# Editing an antibody Fv against a LuxR family regulator

The target is a LuxR family transcriptional regulator from Actinomycetes, possibly just one domain of it.

Target sequence: MTTPPTAPLLSRQDLTLLSLIAGGLQLDVVARRLGVSERTLRRRVRRVCDRIGVIAPIEAVVWAVRRGLI

Starting Fv, numbered sequentially along each chain: VH: EVQLLESGGGLVQPGGSLRLSCAVSGISIDDYMLNWVRQAPGKGLEWIGIILDGGNTNYATWAKGRFTISRDNSKNTVYLQMNSLRAEDTAVYYCARLVGGVPPGSPRNLWGQGTLVTVSS VL: DIQMTQSPSSVSASVGDRVTITCQSSPSSSQILFSWYQQKPGKAPKLLIYEASNLASGVPSRFSGSGSGTDFTLTISSLQPEDFATYYCGGLYLYTAQFTFGGGTKVEIK

This is the structural model for those sequences.
């Protein structure tokens, strides 16, 4: 029996999402590129912000850039 | 307002099992990550593990294999299943939100009141 | 698992003293988020500092955090009677979402 892999605080998908926002794309455009609904995208953004303790998506981008994650 | 309430503590014999509950109100647990932390009498804080929003888990190495974190979204409750209990597992068990950052104006560092587990013959 | 080495284990101090508590992570990593907690007997811990240097809401400005990399410091600039408590550092490793507490520092009245 293998154990499930550990999960990072921010997944690769989360970092891709933040990279697209850092590039200046509107959330509806980001949603289309990722193949998800805008509602699903906004929920993912909220989850990312909540995990790292920020309010606005731009704060999450800055947070990730400062740490070399994107 | 988010609130955390632990329950299920009590007296258990060595080798026994116990399941603790953390009832969450004010937010869906599918959108919320929680930790289990314990503190033996007169000792320091010891992190057990985390369940992330979405359900993935990770554990301290010492807890792996004996302790399992799970959730039931329909009851908005997170669980800690403890097996093969030993005397050194006697502690107050907390569910808690432990975040490196906390948004301004938000009570994002939250601890339940704790529930006591006593492992004794 | 990351290790958090906290020192000293206890401090005996007087009101008005400057108190400094240190914490080191092992292995060293820039991907650890450092935090500081205060705990009084019979109570759950309370967050003081997050991300090494940010004051949590409602925490007095006499508390400050500093440091980077592996070495982090909590400073109480002028100890008050309500500050006699046990203090813990904590580290969250981003790549595994694992958390570790330091061993704690009891600040007692001299």
């Amino acid at each position: 029996m293998t154990t499930p892999p550990t999960a990072p605080l921010l997944s690769r998908q989360d970092l891709t999402l933040l990279s697209l926002i850092a590039g200046g794309l509107q959330l509806d455009v980001v949603a289309r590129r990722l193949g998800v609904s805008e509602r699903t995208l906004r929920r993912r953004v909220r989850r990312v912000c909540d995990r790292i303790g920020v309010i606005a998506p731009i704060e999450a981008v800055v947070w990730a850039v400062r740490r070399g994650l994107i | 307002e988010v609130q955390l309430l632990e329950s299920g503590g009590g007296l258990v014999q060595p080798g026994g099992s116990l399941r603790l509950s953390c009832a969450v109100s004010g937010i869906s647990i599918d959108d919320y990550m929680l930790n289990w932390v314990r503190q033996a009498p007169g000792k320091g804080l010891e992190w057990i593990g985390i369940i992330l929003d979405g359900g993935n888990t990770n554990y301290a190495t010492w807890a792996k294999g004996r302790f399992t974190i799970s959730r039931d979204n329909s009851k908005n409750t997170v669980y800690l299943q403890m097996n093969s209990l030993r005397a050194e597992d006697t502690a107050v068990y907390y569910c808690a939100r432990l975040v490196g950052g906390v948004p301004p104006g938000s009570p994002r560092n939250l601890w339940g009141q704790g529930t006591l587990v006593t492992v004794s013959s | 698992d990351i290790q958090m080495t906290q020192s000293p284990s206890s401090v005996s101090a007087s009101v008005g003293d400057r108190v400094t508590i240190t914490c080191q992570s092992s292995p060293s990593s820039s991907q650890i988020l450092f935090s500081w907690y205060q705990q009084k007997p019979g109570k759950a811990p309370k967050l003081l500092i997050y991300e090494a240097s940010n004051l949590a809401s409602g925490v007095p400005s006499r508390f400050s955090g500093s440091g980077s990399g592996t070495d982090f410091t909590l400073t109480i600039s002028s100890l008050q009677p309500e500050d006699f408590a046990t203090y813990y550092c904590g580290g969250l490793y981003l790549y595994t979402a694992q958390f570790t507490f330091g061993g704690g520092t009891k600040v007692e009245i001299k």

Every structure and binding outcome here is computed rather than measured.

## Candidate 1

The edits are VH Pro104Arg and VL Tyr95Asn. The proline rests against target Ile55, and the tyrosine brushes target Ala7, Pro8 and Leu69. Is this candidate predicted to bind worse than the starting design?

Prediction: No, it binds better and becomes the working design. VH Arg104 makes no consistent contact, and VL Asn95 only grazes target Ala7 and Pro8. The contacts do not explain the gain, and neither edit can be credited alone.

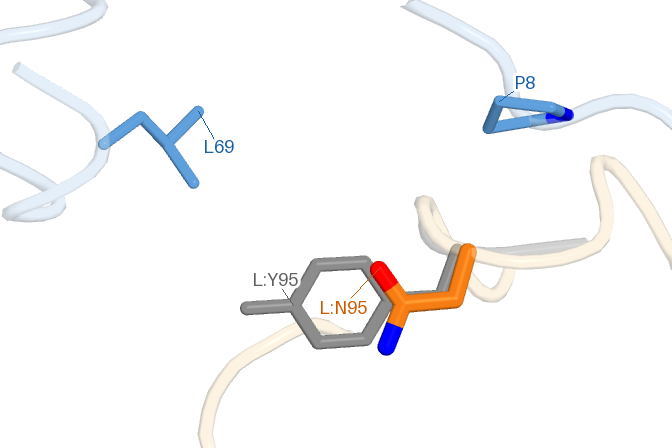
VL Tyr95Asn near target Pro8 and Leu69, with the old side chain gray, the new one orange and target residues blue. Each close-up shows one of several predicted models, with close polar atoms joined by dashes; the discussion ignores those that don't recur across predictions.

## Candidate 2

VH Asn58 lies against target Thr6 and hydrogen-bonds to the backbone of target Ala7. VL Ala97 lightly touches target Ala7, Pro8 and Leu9. Would VH Asn58Arg with VL Ala97Arg give the target a stronger predicted partner?

Prediction: No, a far weaker one, and both edits are dropped. The complex cannot be modelled reliably. Two long, charged side chains may crowd the target's N-terminal loop, though either could be responsible.

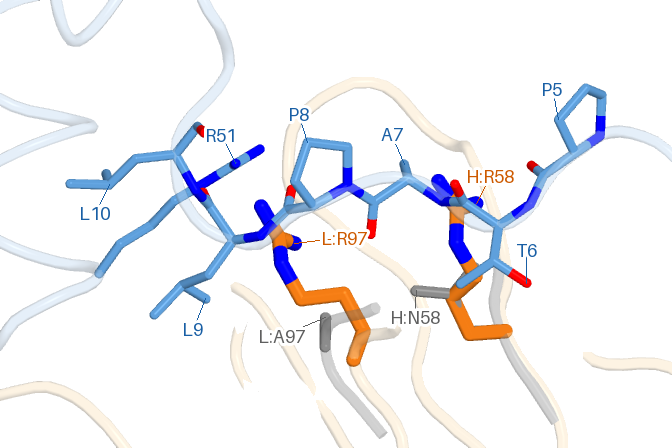
VL Ala97Arg and VH Asn58Arg, laid onto the earlier pose, near target Thr6 through Leu10 and Arg51.

## Candidate 3

VH Val102, in CDR-H3, has no consistent contact with the target. What is VH Val102Ser expected to do to binding?

Prediction: It leaves binding about unchanged and is not kept. The serine just reaches target Gly53. This position probably contributes too little for the switch from hydrophobic to polar to matter.

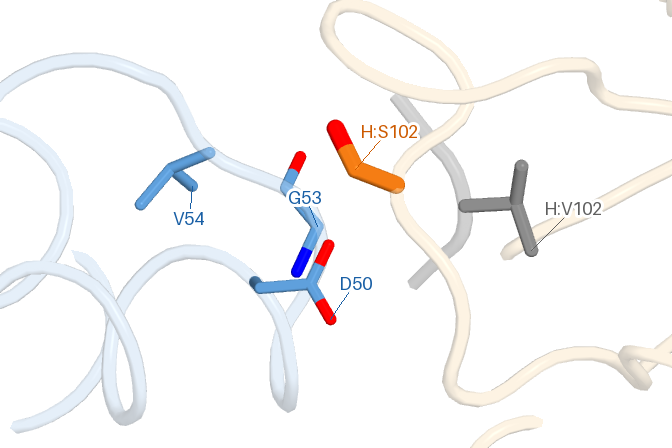
VH Val102Ser with target Asp50, Gly53 and Val54.

## Candidate 4

VL Ala97, in CDR-L3, skims target Ala7, Pro8 and Leu9. Does VL Ala97Ile impair predicted binding?

Prediction: Yes, severely, so the alanine stays. No trustworthy binding arrangement emerges. Since uncharged isoleucine does this by itself, size is the likely problem: there may be room for little more than a methyl group.

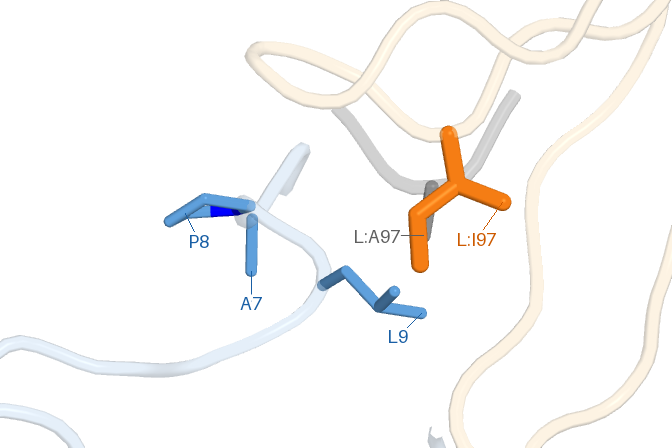
VL Ala97Ile beside target Ala7, Pro8 and Leu9.

## Candidate 5

This candidate combines VL Thr96Ser and VL Ala97Tyr. The threonine sits against target Thr6, and the alanine brushes target Ala7 through Leu9. Is it predicted to bind worse than the working design?

Prediction: Yes, far worse, and it is discarded. Its placement on the target is uncertain. A bulky ring at VL 97 fits the crowding explanation, although losing the threonine's methyl group could also contribute.

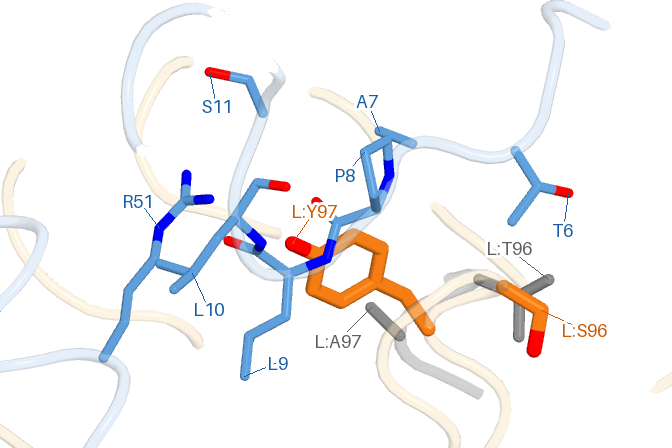
VL Ala97Tyr and VL Thr96Ser, laid onto the earlier pose, near target Thr6 through Ser11 and Arg51.

## Candidate 6

VL Leu33, in CDR-L1, nestles against target Trp63. Does VL Leu33Tyr give the target a stronger predicted partner?

Prediction: No, a roughly equivalent one, so the leucine remains. The tyrosine only grazes target Ile52 and Trp63. VH Gly101 gains a backbone hydrogen bond with target Asp50, while VH Asp53 loses its packing against target Arg47 and VL Thr96 its packing against target Thr6. These changes may cancel out.

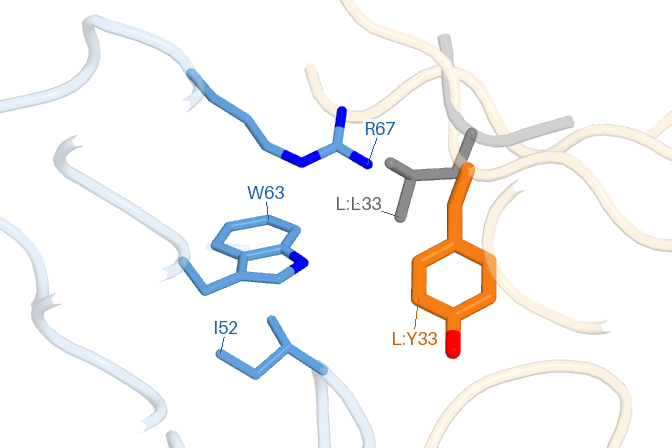
VL Leu33Tyr with target Ile52, Trp63 and Arg67.

## Candidate 7

VL Gln31 makes glancing contact with target Arg67 and Leu69. How is VL Gln31Trp expected to affect binding?

Prediction: It impairs binding and is dropped. The tryptophan settles against target Leu69, and VH Asn56 gains contact with target Ala7, so the contacts do not explain the decline. A flexible, polar side chain may be better suited to the neighborhood of target Arg67.

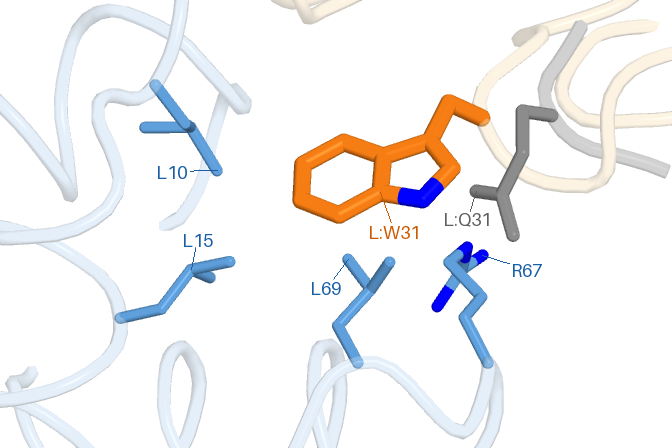
VL Gln31Trp among target Leu10, Leu15, Arg67 and Leu69.

## Candidate 8

VH Asp31 forms a salt bridge with target Arg47. VL Leu94 lies against target Leu9 and Trp63 and shares a backbone hydrogen bond with that leucine. Do VH Asp31Thr and VL Leu94His together impair predicted binding?

Prediction: Yes, greatly, and neither is kept. The model finds no dependable way to seat the Fv. One edit removes a complementary charge and the other puts a polar ring on a hydrophobic patch, so either is a plausible cause.

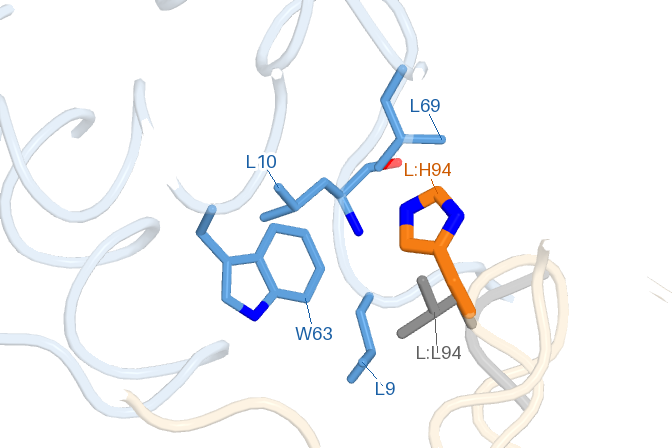
VL Leu94His with target Leu9, Leu10, Trp63 and Leu69.

## Candidate 9

The edits are VH Gly54Glu and VH Pro103Arg. The glycine just reaches target Arg47, and the proline brushes target Val54. Is this candidate predicted to bind worse than the working design?

Prediction: No, it binds better, and both edits carry forward. VH Glu54 lies along target Arg47 and forms salt bridges with it and target Arg51. VH Arg103 pairs with target Asp50 but also presses against the like-charged target Arg46. VL Gln31 gains packing against target Arg67, and VH Asp53 loses a backbone hydrogen bond to target Arg51. Improved charge matching may explain the gain, but this pair cannot show which edit matters.

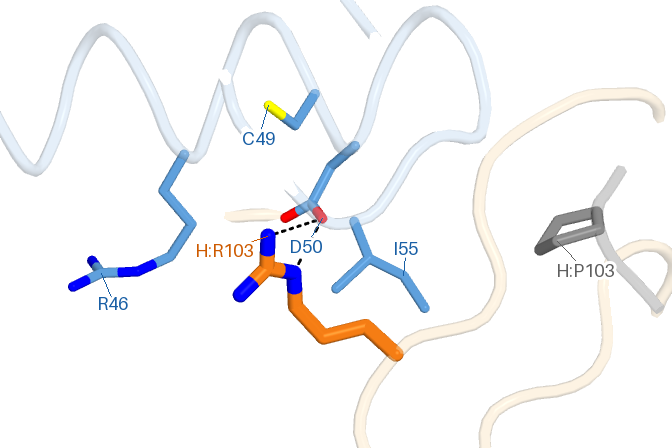
VH Pro103Arg near target Arg46, Cys49, Asp50 and Ile55, with the old binder laid onto the new pose.

## Candidate 10

VH Thr57, in CDR-H2, makes no lasting contact with the target. Would VH Thr57Ile give the target a stronger predicted partner?

Prediction: Yes, and it joins the working design. The isoleucine makes no lasting contact either, but VH Arg103 no longer presses against target Arg46. Reduced repulsion might help, though the contacts do not show how this edit would cause it.

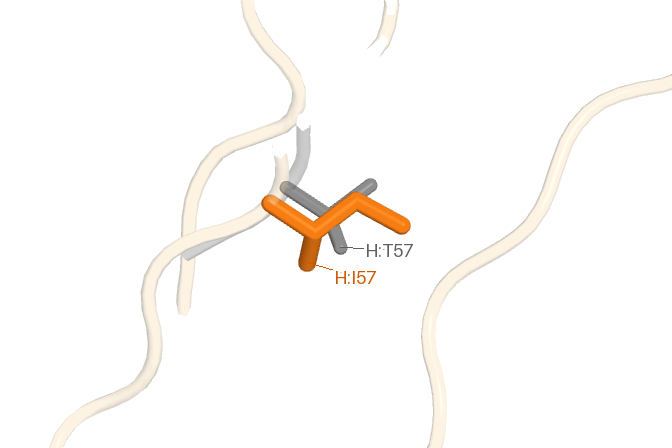
VH Thr57Ile, with no target residue close enough to be drawn.

## Candidate 11

VH Asp53 lies against target Arg47 and forms a salt bridge with target Arg51. VL Leu33 rests on target Trp63 and Arg67. What are VH Asp53Gly and VL Leu33Gly together expected to do to binding?

Prediction: They impair it severely and are discarded. VH Gly53 only grazes target Arg51, and VL Gly33 loses consistent contact. Other contacts rearrange: VH Arg97 replaces VH Arg103 in pairing with target Asp50, and VL Leu94 loses its packing against target Leu9. Lost charge pairing, lost packing and floppier loops could all contribute, and the two edits cannot be separated.

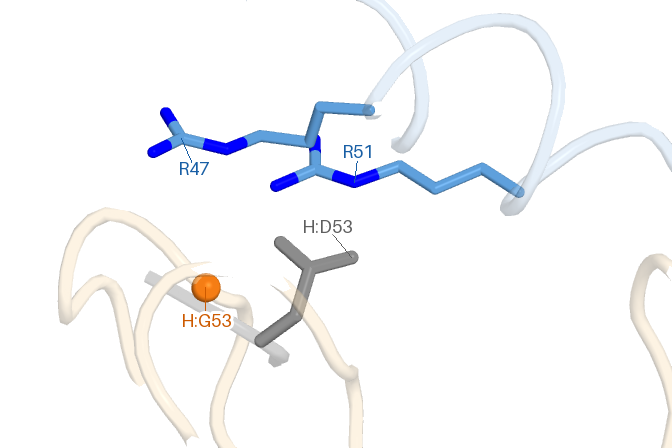
VH Asp53Gly with target Arg47 and Arg51.

## Candidate 12

VL Glu51 forms a salt bridge with target Arg67, and VL Ala97 skims target Ala7 through Leu9. Does combining VL Glu51Val with VL Ala97Leu impair predicted binding?

Prediction: Yes, heavily, so the working design stands. No reliable complex is obtained. Valine cannot form the salt bridge, but enlarging VL 97 may suffice to explain the result, leaving the glutamate's importance unresolved.

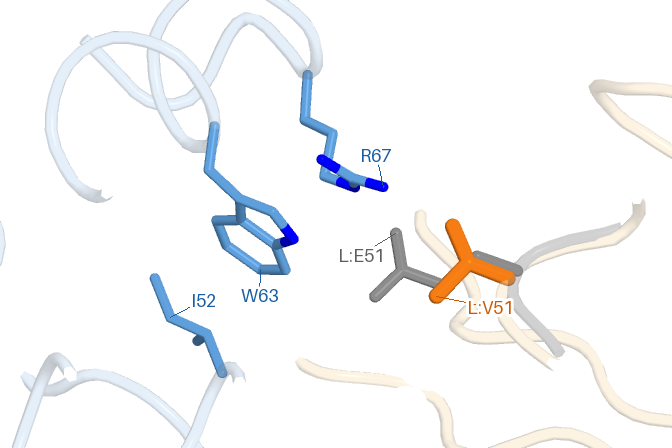
VL Glu51Val, laid onto the earlier pose, near target Ile52, Trp63 and Arg67.

## Candidate 13

VH Met33, in CDR-H1, lies against target Leu9 and Arg51. Is the VH Met33Asp candidate predicted to bind worse than the working design?

Prediction: Yes, far worse, and the methionine stays. The aspartate forms a salt bridge with target Arg51 but gives up the packing against both residues. VL Glu51 gains a hydrogen bond to target Trp63, and VL Ala97 moves against target Leu9. These gains probably cannot repay the lost hydrophobic contact and the cost of shielding a charge from water.

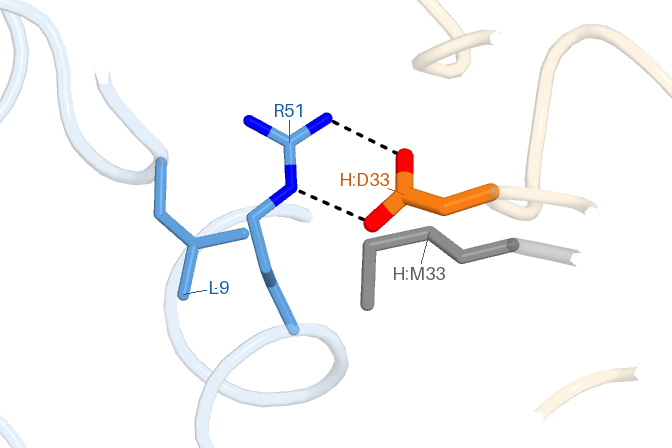
VH Met33Asp with target Leu9 and Arg51.

## Candidate 14

VH Tyr32, also in CDR-H1, has no consistent target contact. Does VH Tyr32Arg give the target a stronger predicted partner?

Prediction: Yes, and this becomes the working design. The arginine lies against target Asp50 and forms a salt bridge with it, the likely source of the gain. VH Leu52 picks up contacts with target Ala7 and Arg51. VH Asp31 takes over packing against target Arg47 from VH Asp53 and VH Glu54, and the glutamate loses its salt bridge there.

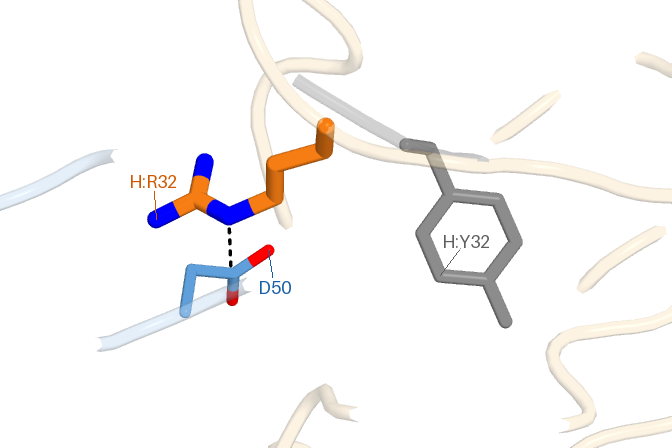
VH Tyr32Arg with target Asp50.

## Candidate 15

In the working design, VH Glu54 no longer holds a consistent target contact. How is VH Glu54Ala expected to affect binding?

Prediction: It impairs binding, so the glutamate is retained. The alanine makes no consistent contact either. VH Asp53 loses its salt bridge with target Arg47, while VH Asp30 gains one with target Arg43. Negative charge near this cluster of target arginines may help even without a fixed partner.

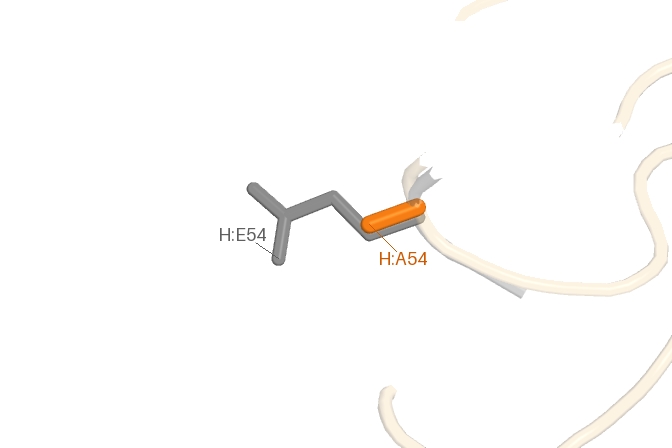
VH Glu54Ala, with no target residue close enough to be drawn.

## Candidate 16

VH Arg103 now only brushes target Arg46 and Asp50. Does VH Arg103Pro, which restores the starting residue, impair predicted binding?

Prediction: No, binding is left about intact, and the working design keeps its arginine. The proline grazes target Gly53. VH Arg104 gains contact with target Ile55 and VH Asp30 pairs with target Arg43, while VL Gln98 leaves target Thr6. VH Arg103 appears dispensable here, perhaps because VH Arg32 already engages target Asp50.

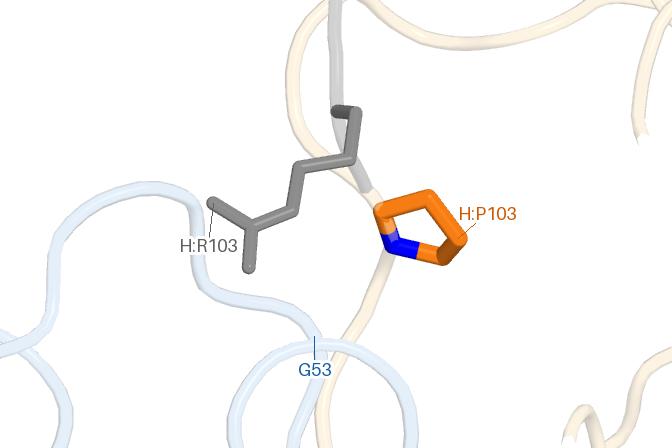
VH Arg103Pro near target Gly53, with the old binder laid onto the new pose.

## Candidate 17

The edits are VH Asn58Thr and VL Leu94Val. The asparagine touches target Thr6 and hydrogen-bonds to the backbone of target Ala7. The leucine contacts target Leu9 and Trp63, with a backbone hydrogen bond to the former. Is this candidate predicted to bind worse than the working design?

Prediction: Yes, it binds worse and is dropped. The threonine preserves both of the asparagine's interactions. The shorter valine keeps the hydrogen bond and target Trp63 but loses its packing against target Leu9. That gap is a plausible cause, though neither edit is tested alone.

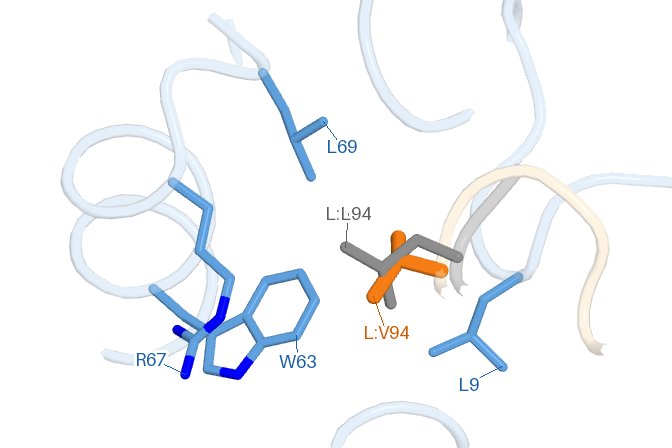
VL Leu94Val with target Leu9, Trp63, Arg67 and Leu69.

## The overall best design

Candidate 14 is best overall, with a confidently modelled interface and far better predicted binding than the start. It carries VH Tyr32Arg, Gly54Glu, Thr57Ile, Pro103Arg and Pro104Arg, plus VL Tyr95Asn.

Final sequence: VH: EVQLLESGGGLVQPGGSLRLSCAVSGISIDDRMLNWVRQAPGKGLEWIGIILDEGNINYATWAKGRFTISRDNSKNTVYLQMNSLRAEDTAVYYCARLVGGVRRGSPRNLWGQGTLVTVSS VL: DIQMTQSPSSVSASVGDRVTITCQSSPSSSQILFSWYQQKPGKAPKLLIYEASNLASGVPSRFSGSGSGTDFTLTISSLQPEDFATYYCGGLYLNTAQFTFGGGTKVEIK

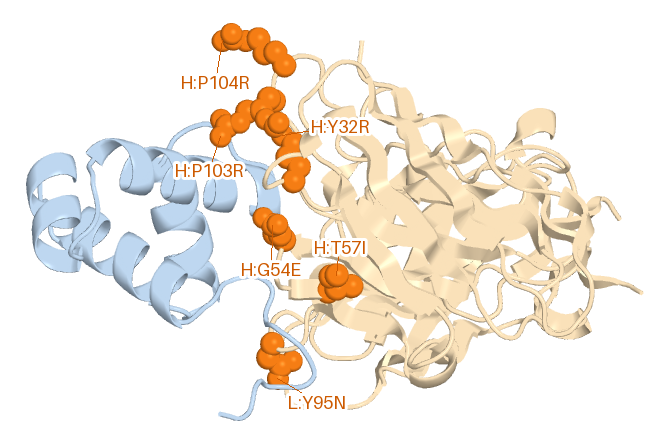
The final complex, with the target pale blue, the binder pale orange and side chains that differ from the start as orange spheres.

## What this target wants from a binder

The predictions favor matching charges along the target's helix. Acidic VH Asp31 and Asp53 meet target Arg43, Arg47 and Arg51, and glutamate does better than alanine at nearby VH 54. Target Asp50 takes basic partners, VH Arg32 and Arg97.

Around target Leu9 and Trp63, they favor hydrophobic side chains long enough to make contact: VH Met33 and VL Leu33, Leu92 and Leu94. Polar residues hold the edges, with VL Gln31 and Glu51 at target Arg67 and VH Asn58 at target Thr6 and Ala7. Several of these positions are edited only in pairs or not at all, so their individual importance is uncertain. Isoleucine is favored over threonine at VH 57 for reasons that remain unclear, while VH 102 and 103 tolerate the swaps tried.

The predictions argue against enlarging VL Ala97, putting tryptophan at VL 31, or trading the hydrophobic packing of VH Met33 for a salt bridge.